User: A lysine on a helix of my target, a gene transfer agent family protein from Acuticoccus, forms a salt bridge with a nanobody design. I want to understand the interface around it.

Target: MKHFFGDGEYEFALTLSLIEEIERQTDLGLPSLARSLLADSWRARDVKTILRLSLVGGGLDPERATSIIEAYMLPTGLTKCALIALVTLSDLMGAVDDDDTEEVPA

Starting nanobody: QVQLVESGGGLVQAGGSLRLSCAASGFTISGALMYWYRQAPGKEREWVAAILARNGVTEYADSVKGRFTISRDNAKNTVYLQMNSLKPEDTAVYYCYVFRGGRYWGQGTQVTVSA

Folding the sequences together gives this model.
Amino acid sequence: MKHFFGDGEYEFALTLSLIEEIERQTDLGLPSLARSLLADSWRARDVKTILRLSLVGGGLDPERATSIIEAYMLPTGLTKCALIALVTLSDLMGAVDDDDTEEVPA
Amino acid sequence: QVQLVESGGGLVQAGGSLRLSCAASGFTISGALMYWYRQAPGKEREWVAAILARNGVTEYADSVKGRFTISRDNAKNTVYLQMNSLKPEDTAVYYCYVFRGGRYWGQGTQVTVSA
């Protein structure tokens, strides 16, 4: 999913290997990270890790992703960054299957 | 059971305003990330805005930033989309969306912006 971030619009996306790297670096599972973001009880370093690796998954090389996050995370605001992280995790989880549990028009 | 019901769509001239509502039932929006999406004829559904209802923080697609405002009223369990400075390219069906143990879409509300 694309978001304006800092100086431009960037793709925020994750592969399975990048999800595993997030879990390794944060020592938390994806559902636990998503719950912490929903509850507004997150650590800034976890938000940073999610966003940086999401930029890599969106096509940035790792050094560029690090530079973008270090330059713009604070000017953007930590709560907004936490929202972008939560949207990225939720979009990934929501992209798995069509939902047939209820009547849906989509 | 989770349900989302949109309302407030209609026909409006370019430059005009509309306010959409999404009434939620079966869950409390204050624990959720709530979204608006839209789908124009012949196009894929696209994200418009999101709000974390707990603290009111918002994010917008670039195409609507500055013109649209997502908000909520936790007491009414309702999310809103205020659409100002409407353009013909905003013509679409607008959907409320939440993920809670499954994906839930509202029925959609048609917004038509005439030149």

Expert: That lysine is the target's K80, paired with the binder's E59. The site is mostly helical, including target L38 and the stretch from T79 to A95, with strand residues M1 and H3 against the nanobody framework. Numbering is sequential along each chain, with no antibody scheme applied. None of these binders has been made or assayed, so every structure and outcome here is computed.

User: In what direction, if any, would A32→T/F99→E/R103→Q move binding?

Expert: Far downward, the prediction says. In the starting binder, A32 in CDR1 grazes target L38, while in CDR3, F99 rests on target M93 and G94, and R103 on target G94, A95 and D97. The variant has no reliable placement, so its contacts are unknown. Putting a charge where a ring meets methionine is a plausible cost, but the substitutions can't be separated. The starting design remains the current lead.

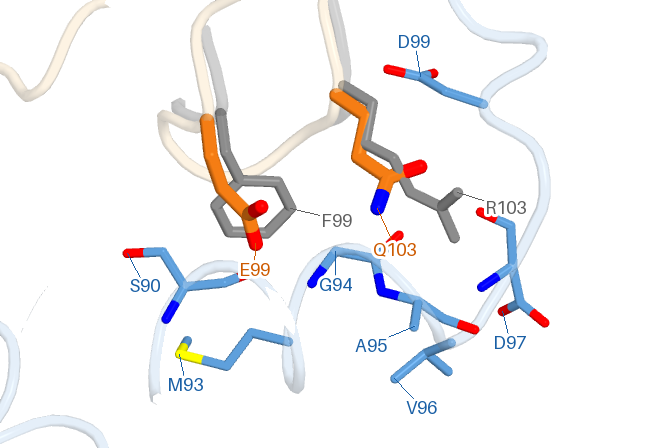
R103→Q and F99→E laid onto the earlier pose near target M93, G94 and D97, with old side chains gray, new ones orange and target residues blue. Each close-up shows one of several predicted models, with close polar atoms joined by dashes; the text counts only contacts that most of the models share.

User: With R103→Y, is binding tightened or loosened?

Expert: Tightened greatly, by the look of the model. Tyrosine keeps the contact with target G94 and gives up A95 and D97. A flat ring may sit well over glycine's exposed backbone, though the contacts alone don't explain so large a gain. This becomes the current lead.

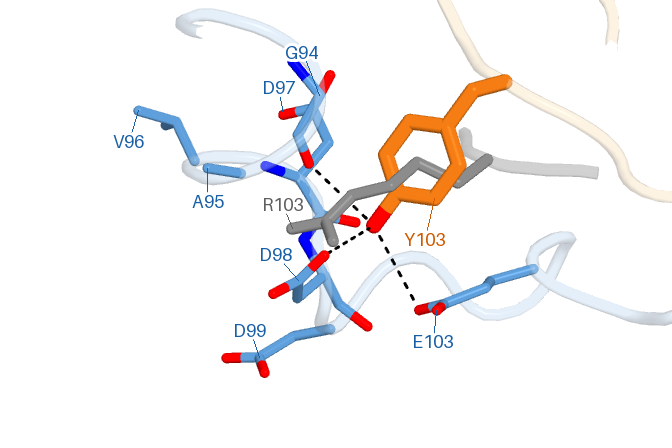
R103→Y near target G94, A95 and D97.

User: Would ordering Y35→L give me a better binder than I have now?

Expert: Yes, a better one is predicted. The binder's Y35, in CDR1, lies against target V87 and hydrogen-bonds to S90, whereas leucine makes no lasting contact. Binder Y103 now bonds to S90, and binder Y37 and D62 reach target M1 and E9. Perhaps the smaller side chain lets its neighbors settle. This is now the current lead, carrying L35 and Y103.

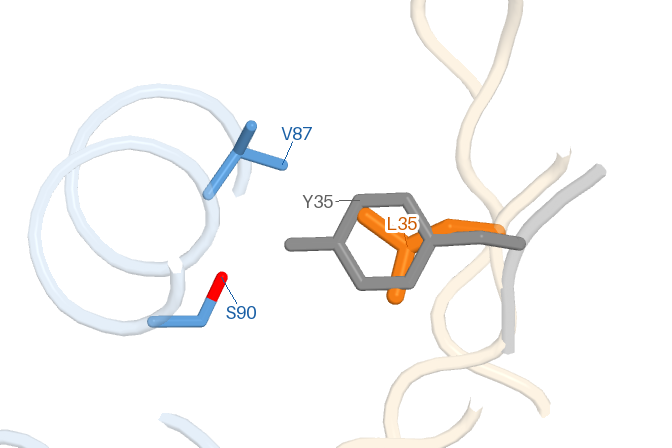
Y35→L near target V87 and S90.

User: Does S30→I compromise recognition of the target?

Expert: No, predicted recognition is essentially unaffected. Neither serine nor isoleucine at this CDR1 position engages the target, so the added hydrophobic surface has nothing to cover. The current lead keeps S30.

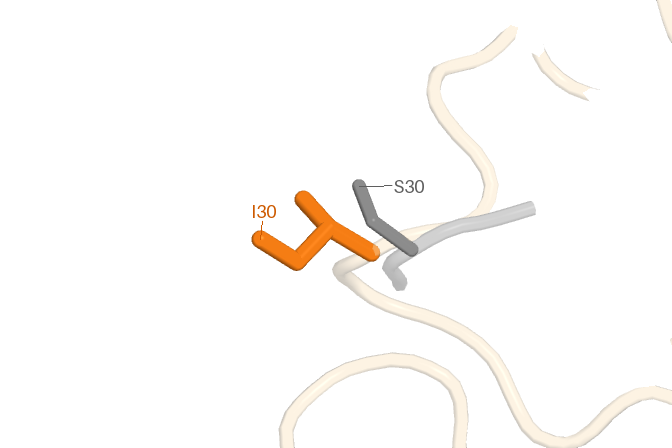
S30→I, with no target residue close enough to draw.

User: Assess whether Y103→R damages binding.

Expert: It doesn't; modelled binding is stable. Tyrosine's hydrogen bond to target S90 gives way to one from arginine to the backbone of target G94, and binder W47 picks up target V87. Tyrosine's earlier advantage doesn't recur with L35 present, which suggests that its value depends on its surroundings. The current lead keeps Y103.

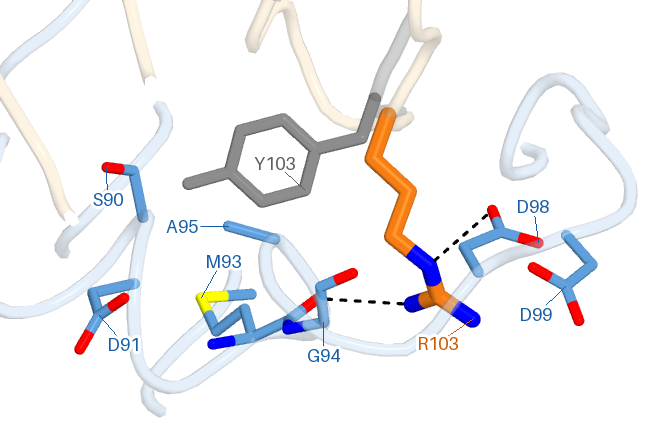
Y103→R near target S90 and G94.

User: Which way would L52→A/G101→A/Y103→E move binding?

Expert: Steeply downward in the prediction. In the current lead, L52 in CDR2 leans on target L38, G101 in CDR3 skims it, and Y103 engages target S90 and G94. No dependable complex emerges for the variant. Alanine offers less nonpolar surface than leucine, and glutamate could be repelled by the target's aspartates beyond G94, but neither cause is isolated. The current lead stands.

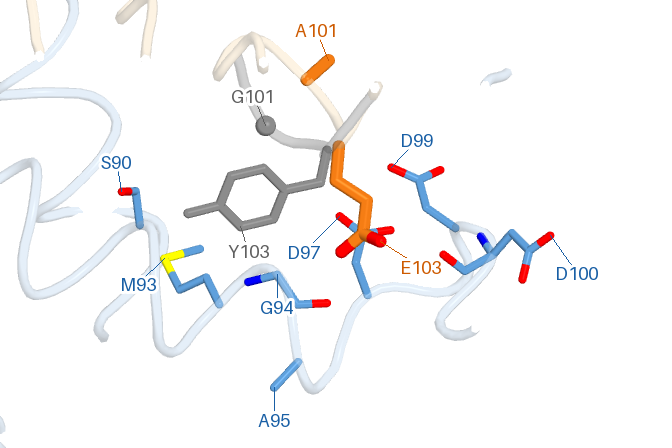
Y103→E and G101→A laid onto the earlier pose near target S90, G94 and D97.

User: Does R100→V tighten or loosen binding?

Expert: Seemingly neither, as computed. Both side chains at this CDR3 position only brush target L38. Binder L35 and W47 gain target V87, and binder Y97 bonds to the backbone of target S90. Meanwhile binder Y37, L52 and R54 lose their contacts with target M1, L38 and A39, respectively. These shifts may cancel out. The current lead keeps R100.

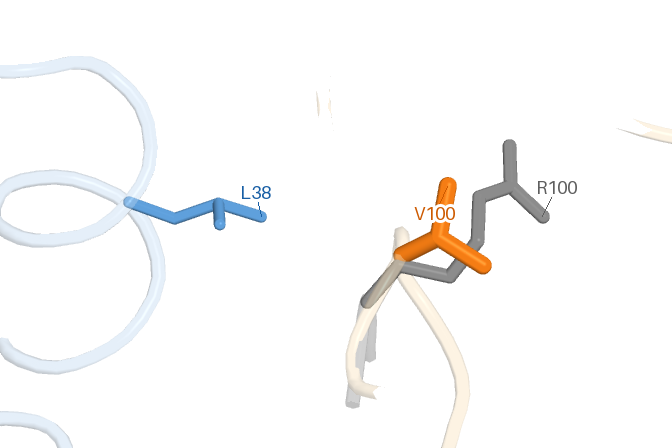
R100→V near target L38.

User: Would Y97→Q/G102→R/Y103→N give me a better binder?

Expert: Yes, it is expected to be better. All are in CDR3, where positions 97 and 102 have no persistent target contact before or after. N103 stays against target G94 and hydrogen-bonds to the backbone of S90. A short amide suits exposed backbone, but the other substitutions could help by shaping the loop, so credit belongs to the set. All three join L35 in the current lead.

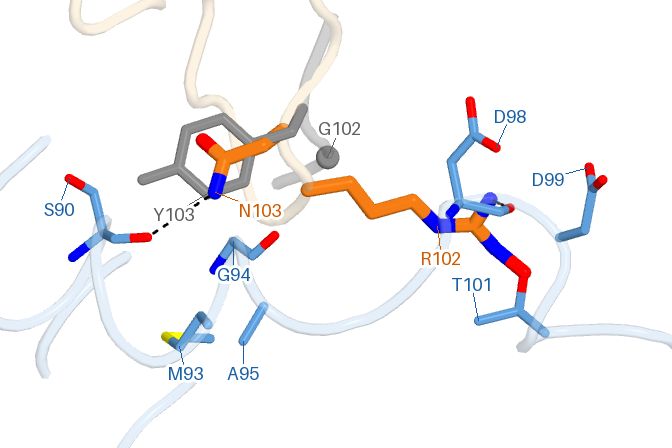
Y103→N and G102→R near target S90, M93 and G94.

User: Is recognition compromised by G31→A/N55→W/G101→Y?

Expert: Yes, badly, according to the model. Position 31 in CDR1 still grazes target L38. In CDR2, W55 keeps a hydrogen bond to target D40 and lies against D40 and T79, while in CDR3, Y101 meets target R35 where glycine skimmed L38 and M93. Binder R54 gains a salt bridge to D40 but loses target A39 and its bond to the L38 backbone, and binder L52 leaves L38. The added bulk may pry CDR2 from its seat. The current lead is unchanged.

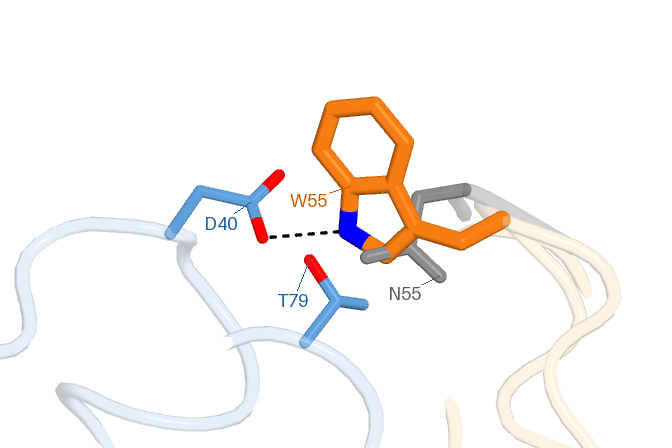
N55→W near target D40 and T79.

User: Assess whether L33→V damages binding.

Expert: It does; predicted binding suffers. The binder's L33, in CDR1, covers target L86 and V87. Valine touches L86 and L38 but loses V87. Both residues are hydrophobic, so the likely issue is reach and shape: valine is shorter and branches close to the backbone. The current lead keeps L33.

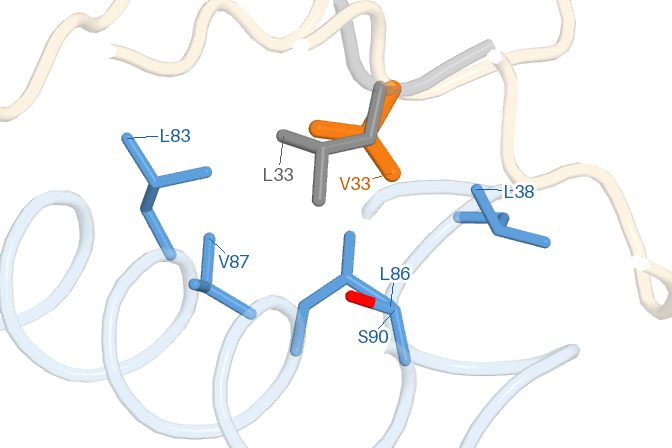
L33→V near target L38, L86 and V87.

User: In what direction would L52→Y/T58→E/R102→Y move binding?

Expert: Sharply downward, as modelled. Y52 stays on target L38 and adds a hydrogen bond to its backbone. Position 58 in CDR2 keeps its backbone bond to target K80, and position 102 stays out of contact. Binder N55 loses its bond to target D40, which pairs with binder R54 instead. CDR2 may be rearranging unfavorably, but these contacts don't account for the size of the drop. The current lead holds.

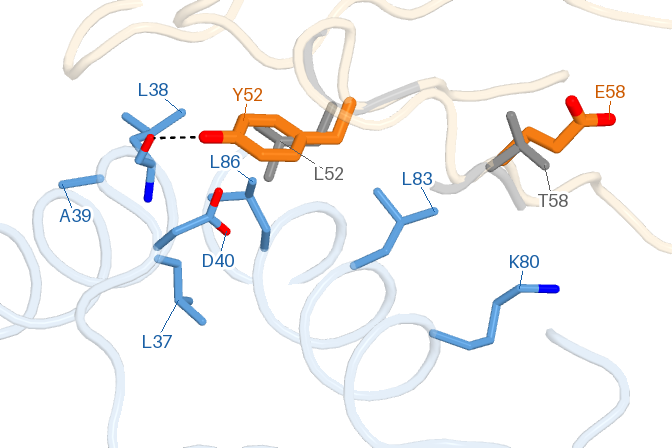
L52→Y and T58→E near target L38, D40 and K80.

User: With N103→H, is binding tighter or looser?

Expert: Neither, by the look of the prediction. Like asparagine, histidine bonds to the backbone of target S90 and rests on G94. It also bonds to the G94 backbone and lies against S90, with no evident benefit. Either polar side chain seems adequate here, and the current lead keeps N103.

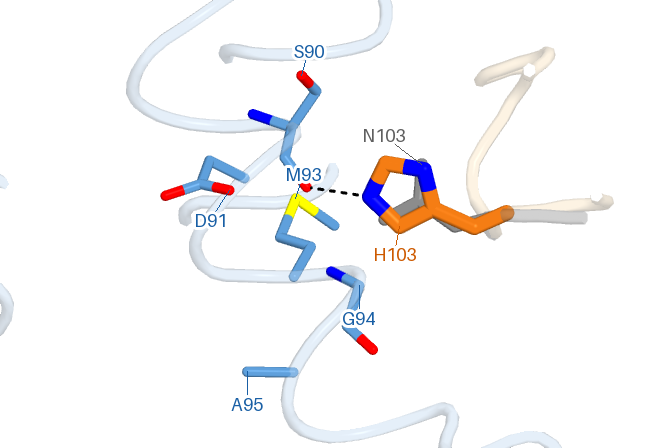
N103→H near target S90 and G94.

User: Would ordering R54→W get me a better binder?

Expert: No, a worse one is predicted. The binder's R54, in CDR2, hydrogen-bonds to the backbone of target L38 and touches A39. Tryptophan lies against target L38 and D40 without that bond. Binder L52 moves from target L38 to L83, and binder N55 lets go of D40. The rigid ring probably disturbs a polar arrangement that flexible arginine supports. The current lead keeps R54.

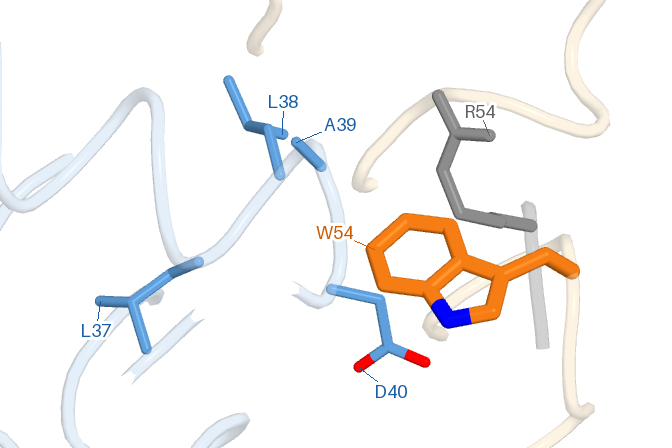
R54→W near target L38, A39 and D40.

User: Does F99→E compromise recognition?

Expert: Yes, computed recognition is severely compromised. In the current lead, F99 nestles among target A34, L38, L86, S90 and M93, whereas glutamate only brushes S90 and M93. Binder L52 gains target L86, and binder N103 switches its backbone partner from target S90 to G94. This mostly nonpolar hollow likely needs filling and offers little to a charge. That could also explain the earlier design containing F99→E. The current lead keeps F99.

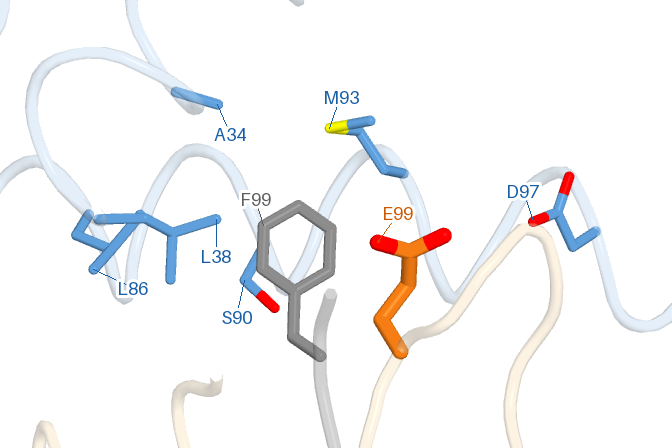
F99→E near target A34, L38, L86, S90 and M93.

User: Assess whether L33→I/T58→W/Y104→N harms binding.

Expert: It does; modelled binding suffers heavily. I33 contacts target L38, L83 and L86 but, like valine, misses V87. W58 keeps the backbone bond to target K80, yet its neighbor E59 loses the K80 salt bridge and its contacts with target L83 and I84. Position 104 in CDR3 stays clear of the target, and binder N103 adds a bond to the target's G94 backbone. The losses at 33 and 59 are plausible causes, though no substitution is isolated. The current lead stays.

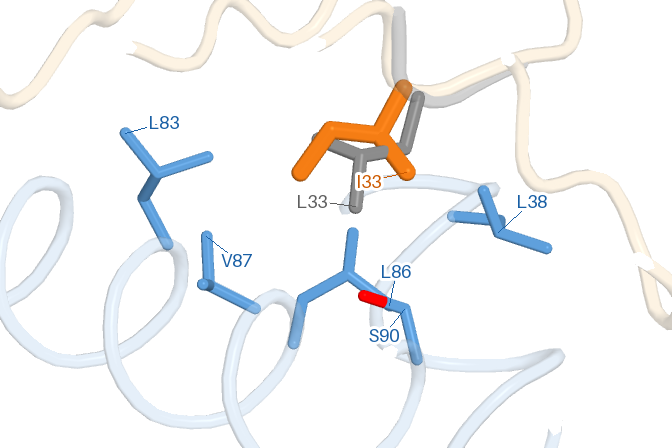
L33→I near target L38, L83, L86 and V87.

User: Where would A32→Y/T58→Y/F99→I take binding?

Expert: A long way down, the model suggests. Y32 merely grazes target L38, as alanine does. Y58 loses the backbone bond to target K80, and I99 retains only S90 from the target's hollow. Binder R54 loses target L38 and A39, and binder E59 loses I84, while new bonds form from binder Y37 and N103 to target D91 and G94. Isoleucine may be too small for the hollow, but the other substitutions could share the blame. The current lead is retained.

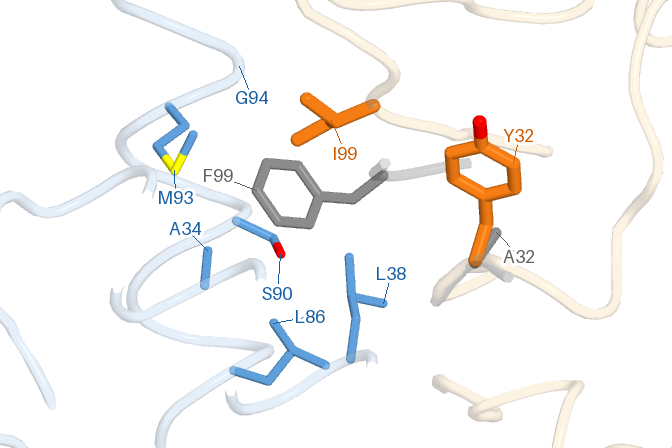
F99→I and A32→Y near target L38, L86, S90 and M93.

User: With L52→G, is binding tightened or loosened?

Expert: Loosened greatly, going by the prediction. Glycine gives up the contact with target L38, and the nanobody shifts. Binder L33 trades target V87 for L38, binder W47 leaves target H3, and binder R54 loses its bond to the L38 backbone. Binder Y37 and D62 find target A95 and M1. Since L52's contact also lapses with R100→V at no predicted cost, leucine may matter as much for bracing CDR2. The current lead keeps L52.

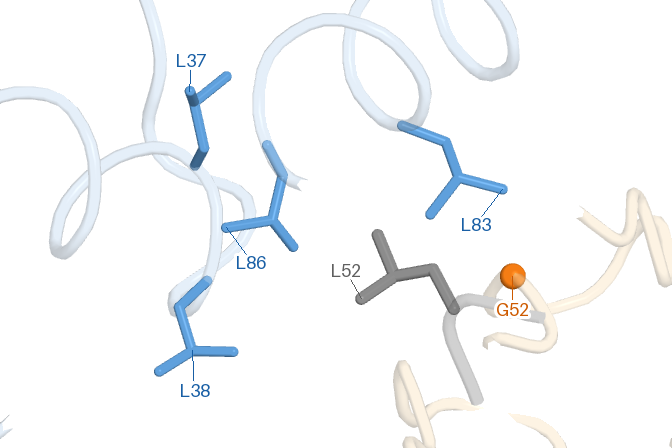
L52→G near target L38, L83 and L86.

User: Would L33→I/N55→G/N103→D be a better binder to order?

Expert: No, it is expected to be far worse. The substitutions alter the binder residues that meet target L86 and V87, D40, and S90 and G94, respectively, and the variant can't be placed with confidence. Glycine has no side chain to bond to D40, and aspartate can't donate asparagine's hydrogen bond, but their individual effects are unknown. The current lead stands.

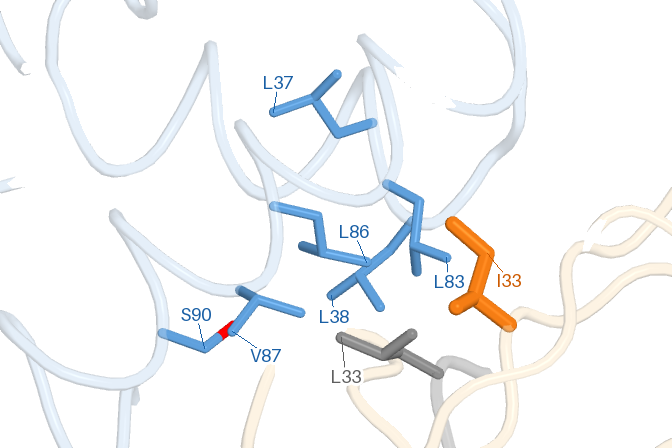
L33→I near target L38, L86 and V87.

User: Which design is best overall?

Expert: The one carrying Y35→L/Y97→Q/G102→R/R103→N relative to the start. Its predicted binding is far better than the starting design's, and its interface is modelled with confidence.

Final nanobody: QVQLVESGGGLVQAGGSLRLSCAASGFTISGALMLWYRQAPGKEREWVAAILARNGVTEYADSVKGRFTISRDNAKNTVYLQMNSLKPEDTAVYYCQVFRGRNYWGQGTQVTVSA

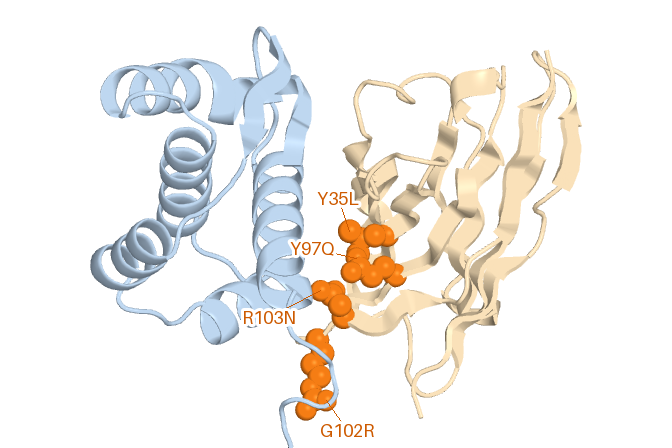
The final complex, with the target pale blue, the binder pale orange and side chains that differ from the start as orange spheres.

User: What does this target want from a binder?

Expert: The predictions favor a well-fitted hydrophobic center: phenylalanine at binder 99 in the hollow of target A34, L38, L86, S90 and M93, leucine at 33 across target L86 and V87, and leucine at 52 beside target L38.

Around it, they favor keeping binder R54 on the backbone of target L38 and binder N55 on target D40. Binder T58 and E59 hold target K80, with V57 against target T79 and L83 and framework W47 against target M1 and H3, though most of these positions are never varied alone. Binder 103 accepts several hydrogen-bond donors near target S90 and G94, and leucine is preferred to tyrosine at 35. Positions 30 and 100 tolerate the substitutions tried.

The predictions argue against a negative charge at 99, shorter side chains at 33 or 52, and tryptophan at 54. Acidic residues at 103 and bulky ones at 55 or 58 also look risky, but appear only in combinations. An added hydrogen bond or salt bridge is a poor guide by itself, since several designs gain one and are still predicted to bind far worse.